The target is a VCBS repeat-containing protein from Alteromonadales, and the sequence used here may be just one domain of it. The binding site lies mostly on its strands, with a few loop residues, and mixes nonpolar and aromatic side chains with charged ones.

Target sequence: MDQNFAKRVPPQLALIISKDDERRLVVATNWDEMSHIVKVEAIDETSAIFVDNSGGSQRLNIRAKGDYNGDGIEDMLLSTSNTVEGGSYHSVDYFILTRLSSEASFTLLKQW

The starting design, a 72-residue minibinder: SELIARLEQNPIARQFLEEFLQAKREGNGEKIIEIFASVFDYFREEGEGGSSEAQELMDLFFRAFDEILEEQ

Computed backbone of the complex, before any changes:
């Protein structure tokens, strides 16, 4: 996983804390646009740490892959473990992402 | 673990857990995703109705699933 991955996934994966974040989410097209990812540290093939330009750090894990919606194209169950530098904030979120083709960007099916 | 033992006390939760463990043993990612979503839908509706037991069970499920998925 690299910085280009953040450009292909929905903006809902971003750390959303403020009212300004909520307003930006309405118009953003992808995670990178929302968070301005400045660093990606790959851990292994299923996990990486994405660092944004505001001190936020999100560990992304691919938890499972499979054709959840029956369209013949592999979907993903993801989790993010979210922290902010210098604070005690921590959260974990889960997402199911799908796409229409192997070349298309992912879209959000479910979030928890 | 204590998470699994507590989940097994509820027959519906036990059924979900058994199906999840079988899907993981088979490497069936499609089933893993389906079961994860089904647990959320089932117990979230109960928890939004004010049941604190349903919310606790849902939280226990996601923590147990996380532990199980981390096992290689």
């Amino acid at each position: 996983m690299d910085q280009n991955f953040a450009k292909r996934v929905p903006p809902q994966l971003a750390l959303i804390i403020s009212k300004d974040d909520e307003r930006r989410l309405v118009v953003a097209t992808n995670w990178d646009e929302m968070s301005h990812i400045v660093k990606v540290e790959a851990i292994d093939e299923t996990s990486a740490i994405f660092v944004d330009n505001s001190g936020g750090s999100q560990r992304l894990n691919i938890r499972a892959k499979g054709d959840y919606n029956g369209d013949g194209i592999e979907d993903m169950l993801l989790s993010t473990s979210n922290t902010v530098e210098g604070g005690s904030y921590h959260s974990v979120d889960y997402f199911i992402l799908t796409r229409l083709s192997s070349e298309a960007s992912f879209t959000l099916l479910k979030q928890w | 673990s204590e998470l699994i033992a507590r989940l097994e006390q509820n027959p519906i939760a036990r059924q979900f857990l058994e199906e999840f463990l079988q899907a993981k043993r088979e490497g069936n990612g499609e089933k893993i995703i389906e079961i994860f979503a089904s647990v959320f839908d089932y117990f979230r509706e109960e928890g939004e109705g004010g049941s604190s037991e349903a919310q606790e069970l849902m939280d226990l499920f996601f923590r147990a699933f996380d532990e199980i998925l981390e096992e290689q």

All structures and binding outcomes described here are computed, and none comes from an experiment.

The binder meets the site with helices 3 and 4. On helix 3, Ile33 rests on a target patch made of Ala64, Lys65, Gly66, Tyr68, Leu77 and Ile96, while Phe36 lies against the target's Leu77, Tyr94 and Trp112. The binder's Asp41 forms a salt bridge with target Lys110, and from helix 4, Asp66 and Glu70 both pair with target Arg63. Each trial makes one or more swaps in the parent, the best design so far.

## Trial 1: Positions 30, 32 and 36

Glu30→Asp, Ile32→Ser and Phe36→Arg together give much lower predicted affinity. The variant has no reliable docked structure, so only the old contacts can guide us. Ile32 covers target Ala64, and Phe36 sits among nonpolar and aromatic groups. A small polar serine and a charged arginine probably suit those places poorly, though the swaps cannot be judged separately. The starting design remains the parent.

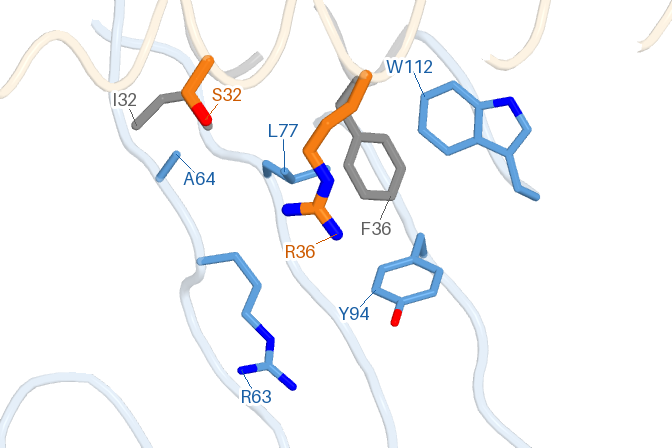
Phe36→Arg and Ile32→Ser overlaid on the parent's pose near target Ala64, Leu77, Tyr94 and Trp112, with old side chains gray, new ones orange and target residues blue. These views use one predicted model apiece and draw its polar contacts as dashes; some don't hold up in repeat predictions, and the text doesn't count them.

## Trial 2: Positions 33, 34 and 70

With Ile33→Lys, Glu34→Gln and Glu70→Asp, computed binding goes down sharply, and again the model cannot place the binder with confidence. The swaps at 34, beside target Tyr68, and 70, opposite target Arg63, are chemically mild. Lysine is the likelier problem, because burying a charge against the target's Leu77 and Ile96 would mean stripping away its water. None of the swaps is kept.

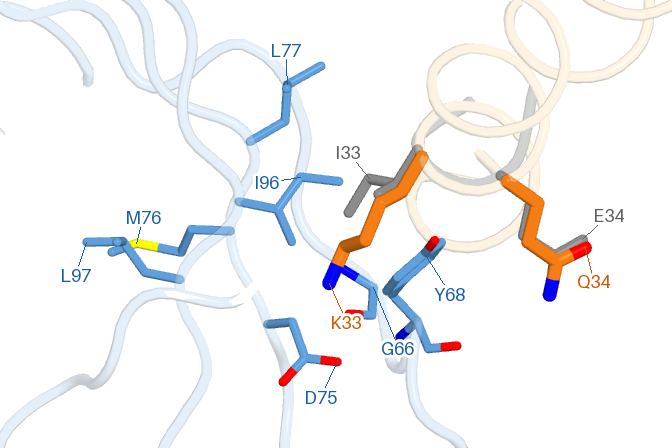
Ile33→Lys and Glu34→Gln overlaid on the parent's pose, with target Tyr68, Asp75, Leu77 and Ile96.

## Trial 3: Positions 33, 58 and 69

The combination of Ile33→Leu, Met58→Tyr and Leu69→Phe comes out ahead in the prediction. Leu33 keeps isoleucine's contacts and also reaches target Asp75. On helix 4, Phe69 lies against target Arg63, Leu77 and Tyr94, where leucine only grazed Arg63, and Tyr58 just reaches target Trp112. The binder's Phe62 also settles onto target Val92 and Trp112, although its Glu34 eases away from Tyr68.

Broader packing by helix 4 may explain the gain, but no single swap can claim it. This variant becomes the parent.

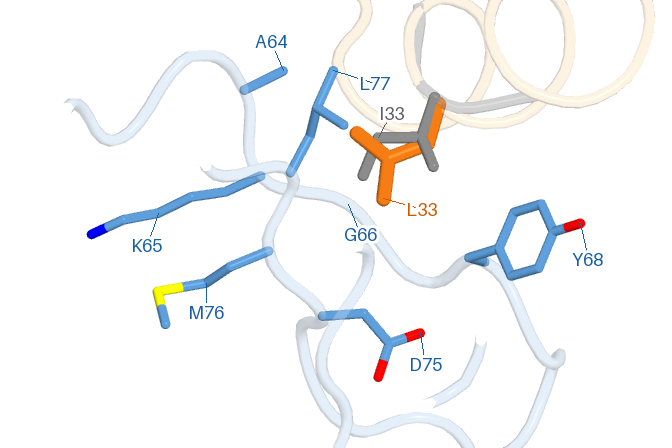
Ile33→Leu among target Ala64, Gly66, Tyr68, Asp75 and Leu77.

## Trial 4: Positions 30, 34 and 40

Glu30→Arg, Glu34→Lys and Phe40→Trp are together predicted to weaken binding. Arg30 and Lys34 add hydrogen bonds to the target backbone at Asp67 and Tyr68, and Trp40 touches target Trp112 as phenylalanine did. The binder's Leu33 loses target Lys65, but the contacts do not clearly explain the decline. Exposed hydrogen bonds often add little, since water competes for them. The parent stays.

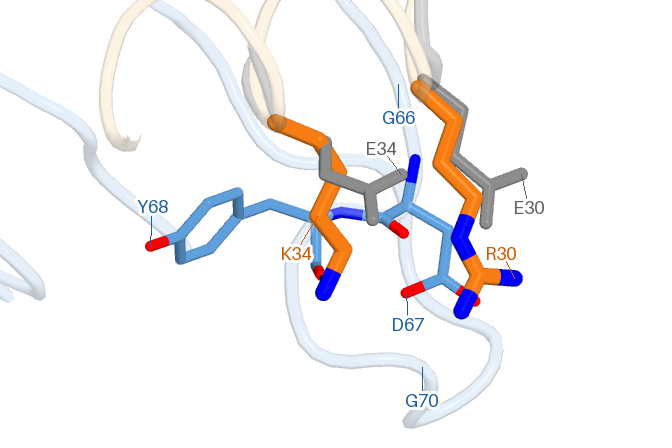
Glu30→Arg and Glu34→Lys beside target Gly66, Asp67 and Tyr68.

## Trial 5: Position 41

Predicted affinity is lower with Asp41→Trp. Aspartate pairs with target Lys110, whereas tryptophan finds no lasting contact with the target. The swap appears to give up a useful salt bridge for a ring with nothing to rest on, and Asp41 is retained.

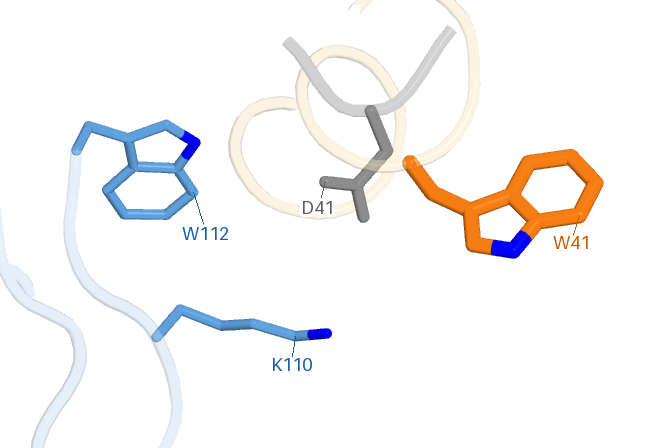
Asp41→Trp near target Lys110 and Trp112.

## Trial 6: Position 33

Leu33→Phe comes out far behind in the prediction. The ring touches everything leucine did, plus target Met76. Elsewhere, the binder's Phe69 loses target Leu77, and its Glu30 moves close to the like-charged target Asp67. A broad, rigid ring may fit this patch only by shifting the binder, so touching more residues need not mean fitting better. Leu33 stays.

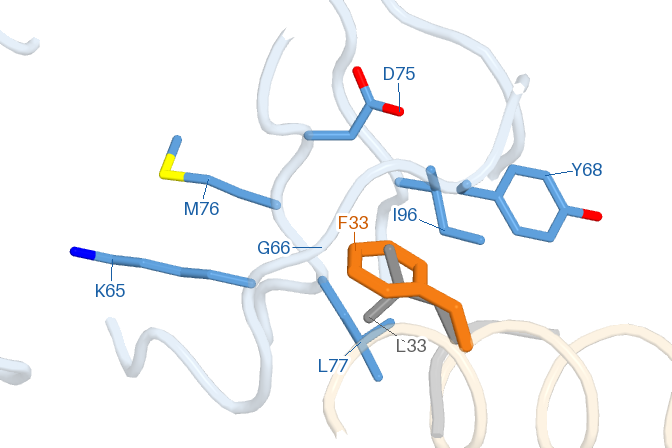
Leu33→Phe among target Tyr68, Asp75, Met76, Leu77 and Ile96.

## Trial 7: Positions 33, 44 and 66

Computed binding falls steeply with Leu33→Gln, Arg44→Met and Asp66→Thr, and no trustworthy pose emerges. In the parent, Arg44 only brushes target Trp112, and Asp66 pairs with target Arg63. Losing that pair could matter, and so could placing a polar amide on the largely nonpolar patch beneath position 33. All three swaps are dropped.

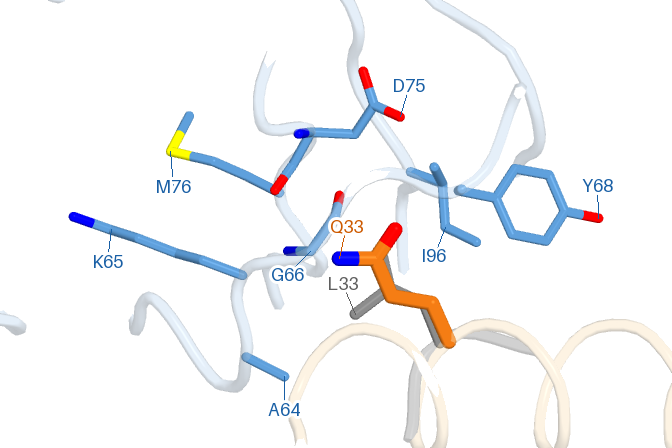
Leu33→Gln overlaid on the parent's pose, with target Ala64, Gly66, Tyr68 and Ile96.

## Trial 8: Position 66

Asp66→Leu is predicted to strengthen binding. The salt bridge to target Arg63 disappears, and binder residues 62 and 66 each gain a backbone hydrogen bond with target Tyr94. The binder's Phe69 slips off Tyr94, and its Ala37 off target Lys110.

Leucine's side chain cannot form hydrogen bonds, so the benefit is probably indirect: it favors a helix more than aspartate does and may let helix 4 sit better. The binder's Glu70 also still offers Arg63 a partner. Leu66 is carried forward.

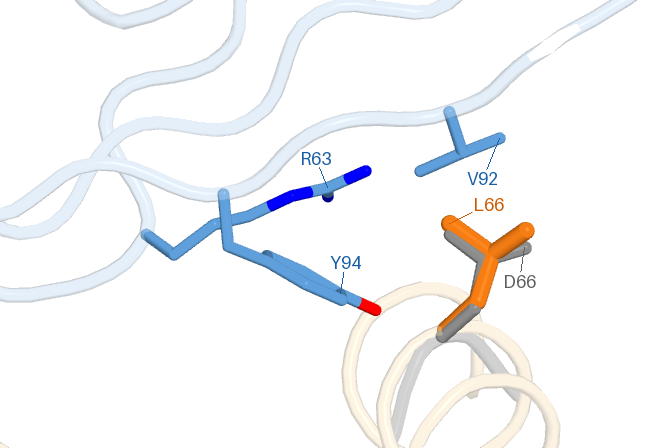
Asp66→Leu near target Arg63, Val92 and Tyr94.

## Trial 9: Position 33

With Leu33→Tyr, predicted affinity is far lower. The model finds no dependable pose, leaving no new contacts to inspect. Together with the phenylalanine result, this suggests that the patch around target Gly66 and Leu77 accommodates aromatic rings poorly. Tyrosine also brings a hydroxyl that would need a partner if buried. The parent is unchanged.

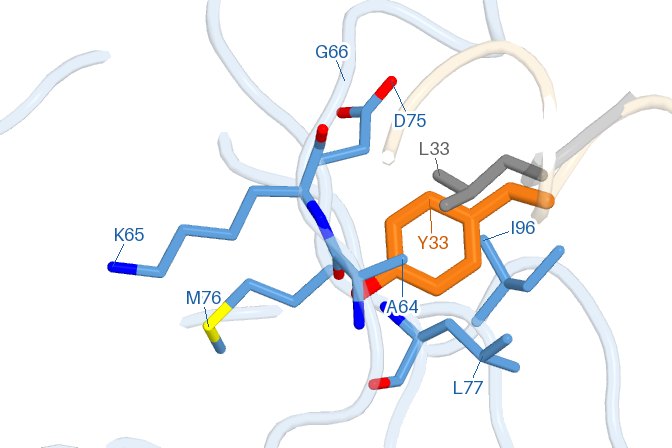
Leu33→Tyr overlaid on the parent's pose, with target Gly66, Asp75, Leu77 and Ile96.

## Trial 10: Position 36

Phe36→Tyr is predicted to weaken binding greatly. The ring keeps target Leu77 but leaves Tyr94 and Trp112 for Arg63. Binder residues 62 and 66 lose their backbone hydrogen bonds with target Tyr94, and Phe62 comes off Trp112. The binder's Phe40 does reach Tyr94, but one added hydroxyl seems enough to unsettle the cluster between the two helices. Phe36 stays.

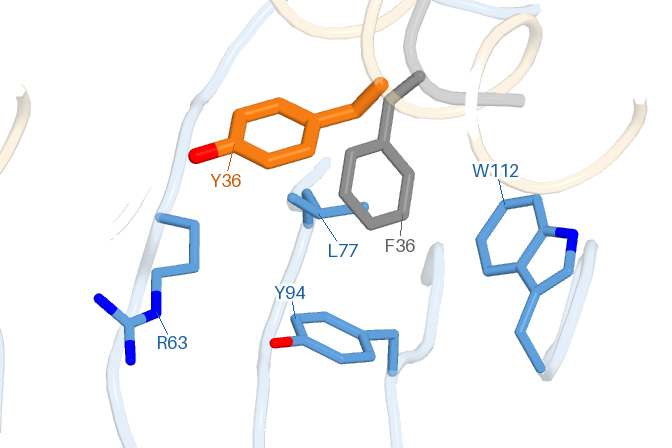
Phe36→Tyr among target Arg63, Leu77, Tyr94 and Trp112.

## Trial 11: Positions 30, 34 and 41

Glu30→Asp, Glu34→Tyr and Asp41→Phe leave the variant far behind in the prediction. Asp30 hydrogen-bonds to the backbone of target Asp67, and Tyr34 skims target Tyr68 much as glutamate did. Phe41 gives up both the salt bridge to target Lys110 and a hydrogen bond to Trp112, finding nothing in return. The binder's Phe62 also loses its hydrogen bond with Tyr94 and its contact with Trp112.

This echoes trial 5, though the other swaps may share responsibility. None is adopted.

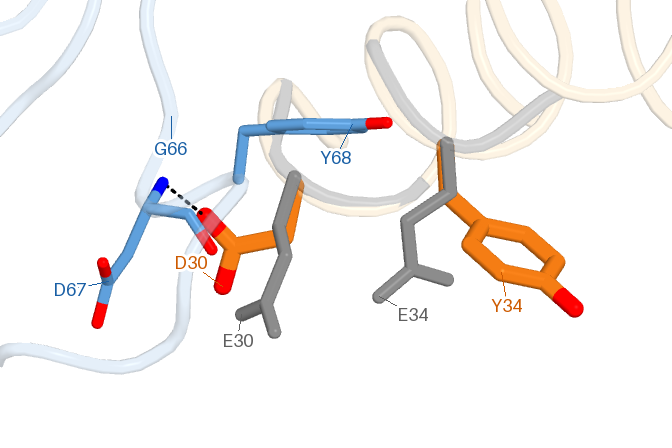
Glu30→Asp and Glu34→Tyr beside target Gly66, Asp67 and Tyr68.

## Trial 12: Position 62

Computed binding goes up with Phe62→Lys. The ring lay against target Val92, Tyr94 and Trp112. Lysine keeps the packing and backbone hydrogen bond with Tyr94, and adds a salt bridge to Asp93 and a hydrogen bond to the backbone of Val92. Nearby, the binder's Phe40 gains Tyr94 and its Tyr58 settles on Trp112.

Lysine seems to suit this mixed surface, with a hydrocarbon stem for the aromatic ring and a positive tip for the acid. The variant becomes the parent.

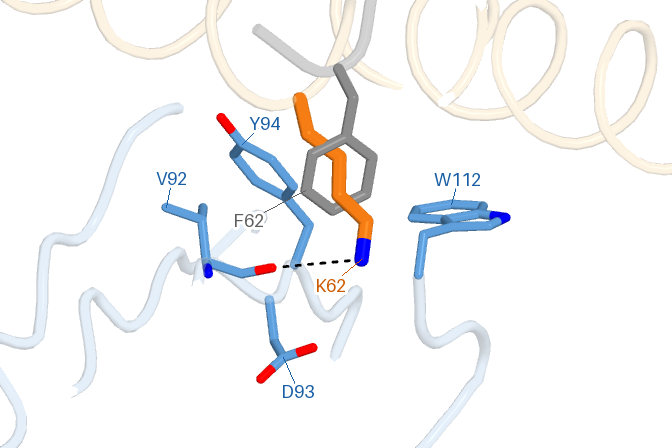
Phe62→Lys beside target Val92, Asp93, Tyr94 and Trp112.

## Trial 13: Position 70

Glu70→Asp leaves predicted affinity about the same. The shorter acid still forms the salt bridge with target Arg63, so length appears to matter little here. This also makes the same swap an unlikely cause of the drop in trial 2. The parent keeps Glu70.

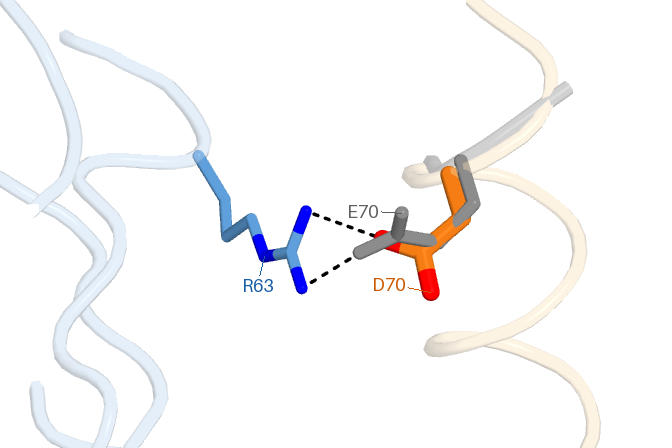
Glu70→Asp opposite target Arg63.

## Trial 14: Position 70

Glu70→Pro comes out behind in the prediction. Position 70 trades its salt bridge for a backbone hydrogen bond with target Arg63, and the binder's Glu71 takes over the charge pairing. However, Leu66 loses its backbone hydrogen bond with target Tyr94. Proline lacks the amide hydrogen a helix relies on and may distort the end of helix 4. It is not kept.

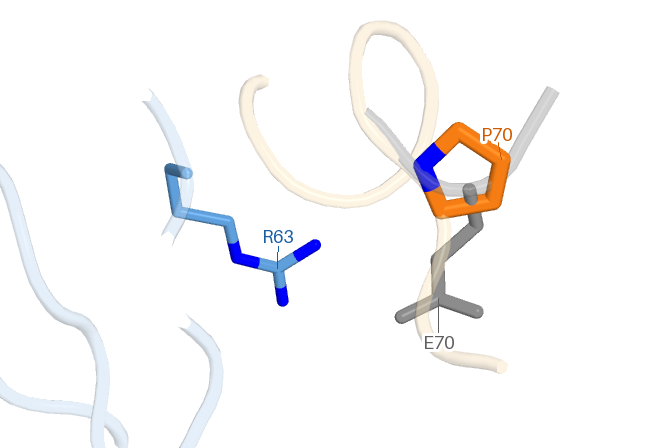
Glu70→Pro next to target Arg63.

## Trial 15: Positions 33, 44 and 70

Predicted affinity is much lower with Leu33→Phe, Arg44→Met and Glu70→Ser. Phe33 again reaches target Met76, while the binder's Ile32 lifts off target Ala64. Met44 loses arginine's light touch on target Gln111 and Trp112, and Ser70 cannot form a salt bridge with Arg63. Phe33 alone caused a large drop in an earlier parent, so it may account for much of this one. The parent stands.

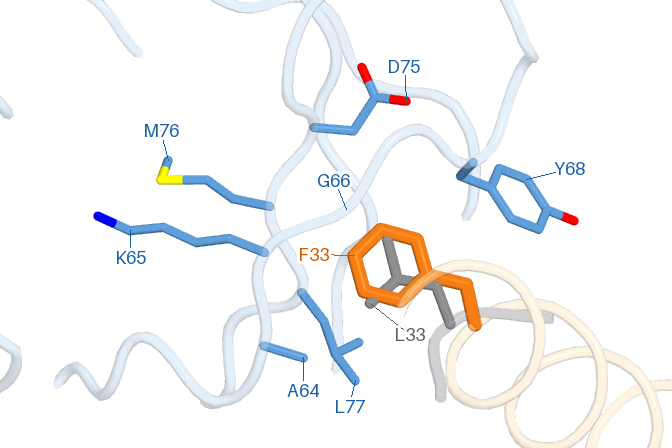
Leu33→Phe against target Ala64, Gly66, Tyr68, Met76 and Leu77.

## Trial 16: Positions 30, 36 and 62

With Glu30→Asn, Phe36→Val and Lys62→Asp, computed binding goes down. Asn30 gains a hydrogen bond to the backbone of target Asp67, but the small Val36 reaches only Leu77, giving up Tyr94 and Trp112. Asp62 loses the salt bridge to target Asp93, whose charge it now shares, and the hydrogen bond to Val92. Either the thinner packing or the reversed charge could be responsible, and the swaps are discarded.

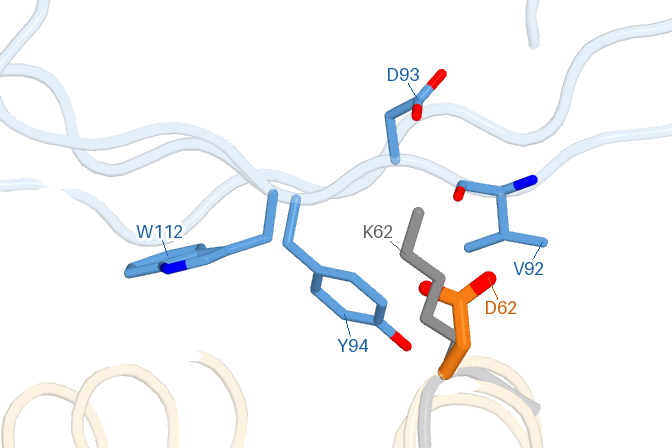
Lys62→Asp near target Val92, Asp93, Tyr94 and Trp112.

## Trial 17: Positions 30, 33 and 40

Predicted affinity is higher with Glu30→Arg, Leu33→Met and Phe40→Leu. Arg30 rests on target Asp67 and hydrogen-bonds to its backbone, where glutamate made only glancing contact. Met33 keeps leucine's contacts and adds target Met76. Phenylalanine reached that residue too, but a slender, flexible chain may do so with less strain. Leu40 gives up target Tyr94 and keeps Trp112, which the binder's Arg44 and Lys62 now also lie against.

Credit cannot be divided among the swaps, and Arg30 also appeared in the predicted decline of trial 4. All three pass into the new parent.

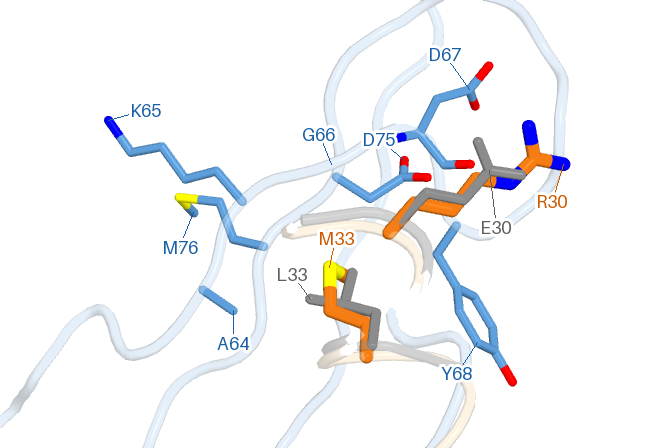
Leu33→Met and Glu30→Arg with target Gly66, Asp67, Tyr68, Asp75 and Met76.

## Trial 18: Positions 36, 44 and 69

Phe36→Ile, Arg44→Thr and Phe69→Glu are together predicted to weaken binding sharply. Like valine, Ile36 holds target Leu77 but misses Tyr94 and Trp112. Thr44 loses a hydrogen bond to the backbone of target Gln111 and hardly reaches Trp112. Glu69 leaves Leu77 and touches Arg63 without forming a salt bridge, while the binder's Glu70 loses its own. Removing two rings probably hollows out the interface, even though the binder's Leu40 and Phe65 move onto Tyr94. The parent is retained.

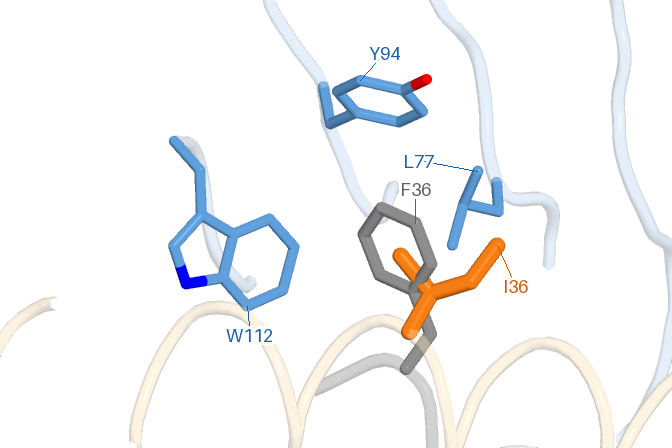
Phe36→Ile near target Leu77, Tyr94 and Trp112.

## What the target wants

The best design is the one from trial 17. It comes out far ahead of the start in the prediction, with a confidently modelled interface, and carries Arg30, Met33, Leu40, Tyr58, Lys62, Leu66 and Phe69 as its changes.

Final sequence: SELIARLEQNPIARQFLEEFLQAKREGNGRKIMEIFASVLDYFREEGEGGSSEAQELYDLFKRAFLEIFEEQ

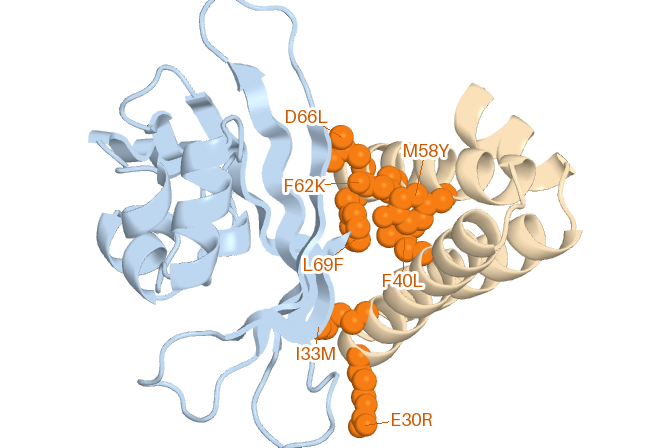
The whole final complex, with the target pale blue, the binder pale orange and side chains that differ from the start shown as orange spheres.

The predictions favor a nonpolar core built on binder positions 33 and 36. Position 33 suits a nonaromatic, hydrophobic chain such as methionine or leucine, lying across the target's Ala64, Gly66, Tyr68, Leu77 and Ile96. Position 36 suits phenylalanine, which spans target Leu77, Tyr94 and Trp112. Leucine at 66 is favored over aspartate, while Arg30, Leu40, Tyr58 and Phe69 have support only in combination.

Around that core, the predictions favor matched charges: aspartate at binder position 41 for target Lys110, lysine at 62 for target Asp93, and either acid at 70 for target Arg63. They disfavor aromatic rings at 33 or 41, tyrosine at 36 and proline at 70. Polar or charged residues at 33, and smaller or charged ones at 36, also look best avoided, though these were only tried alongside other swaps.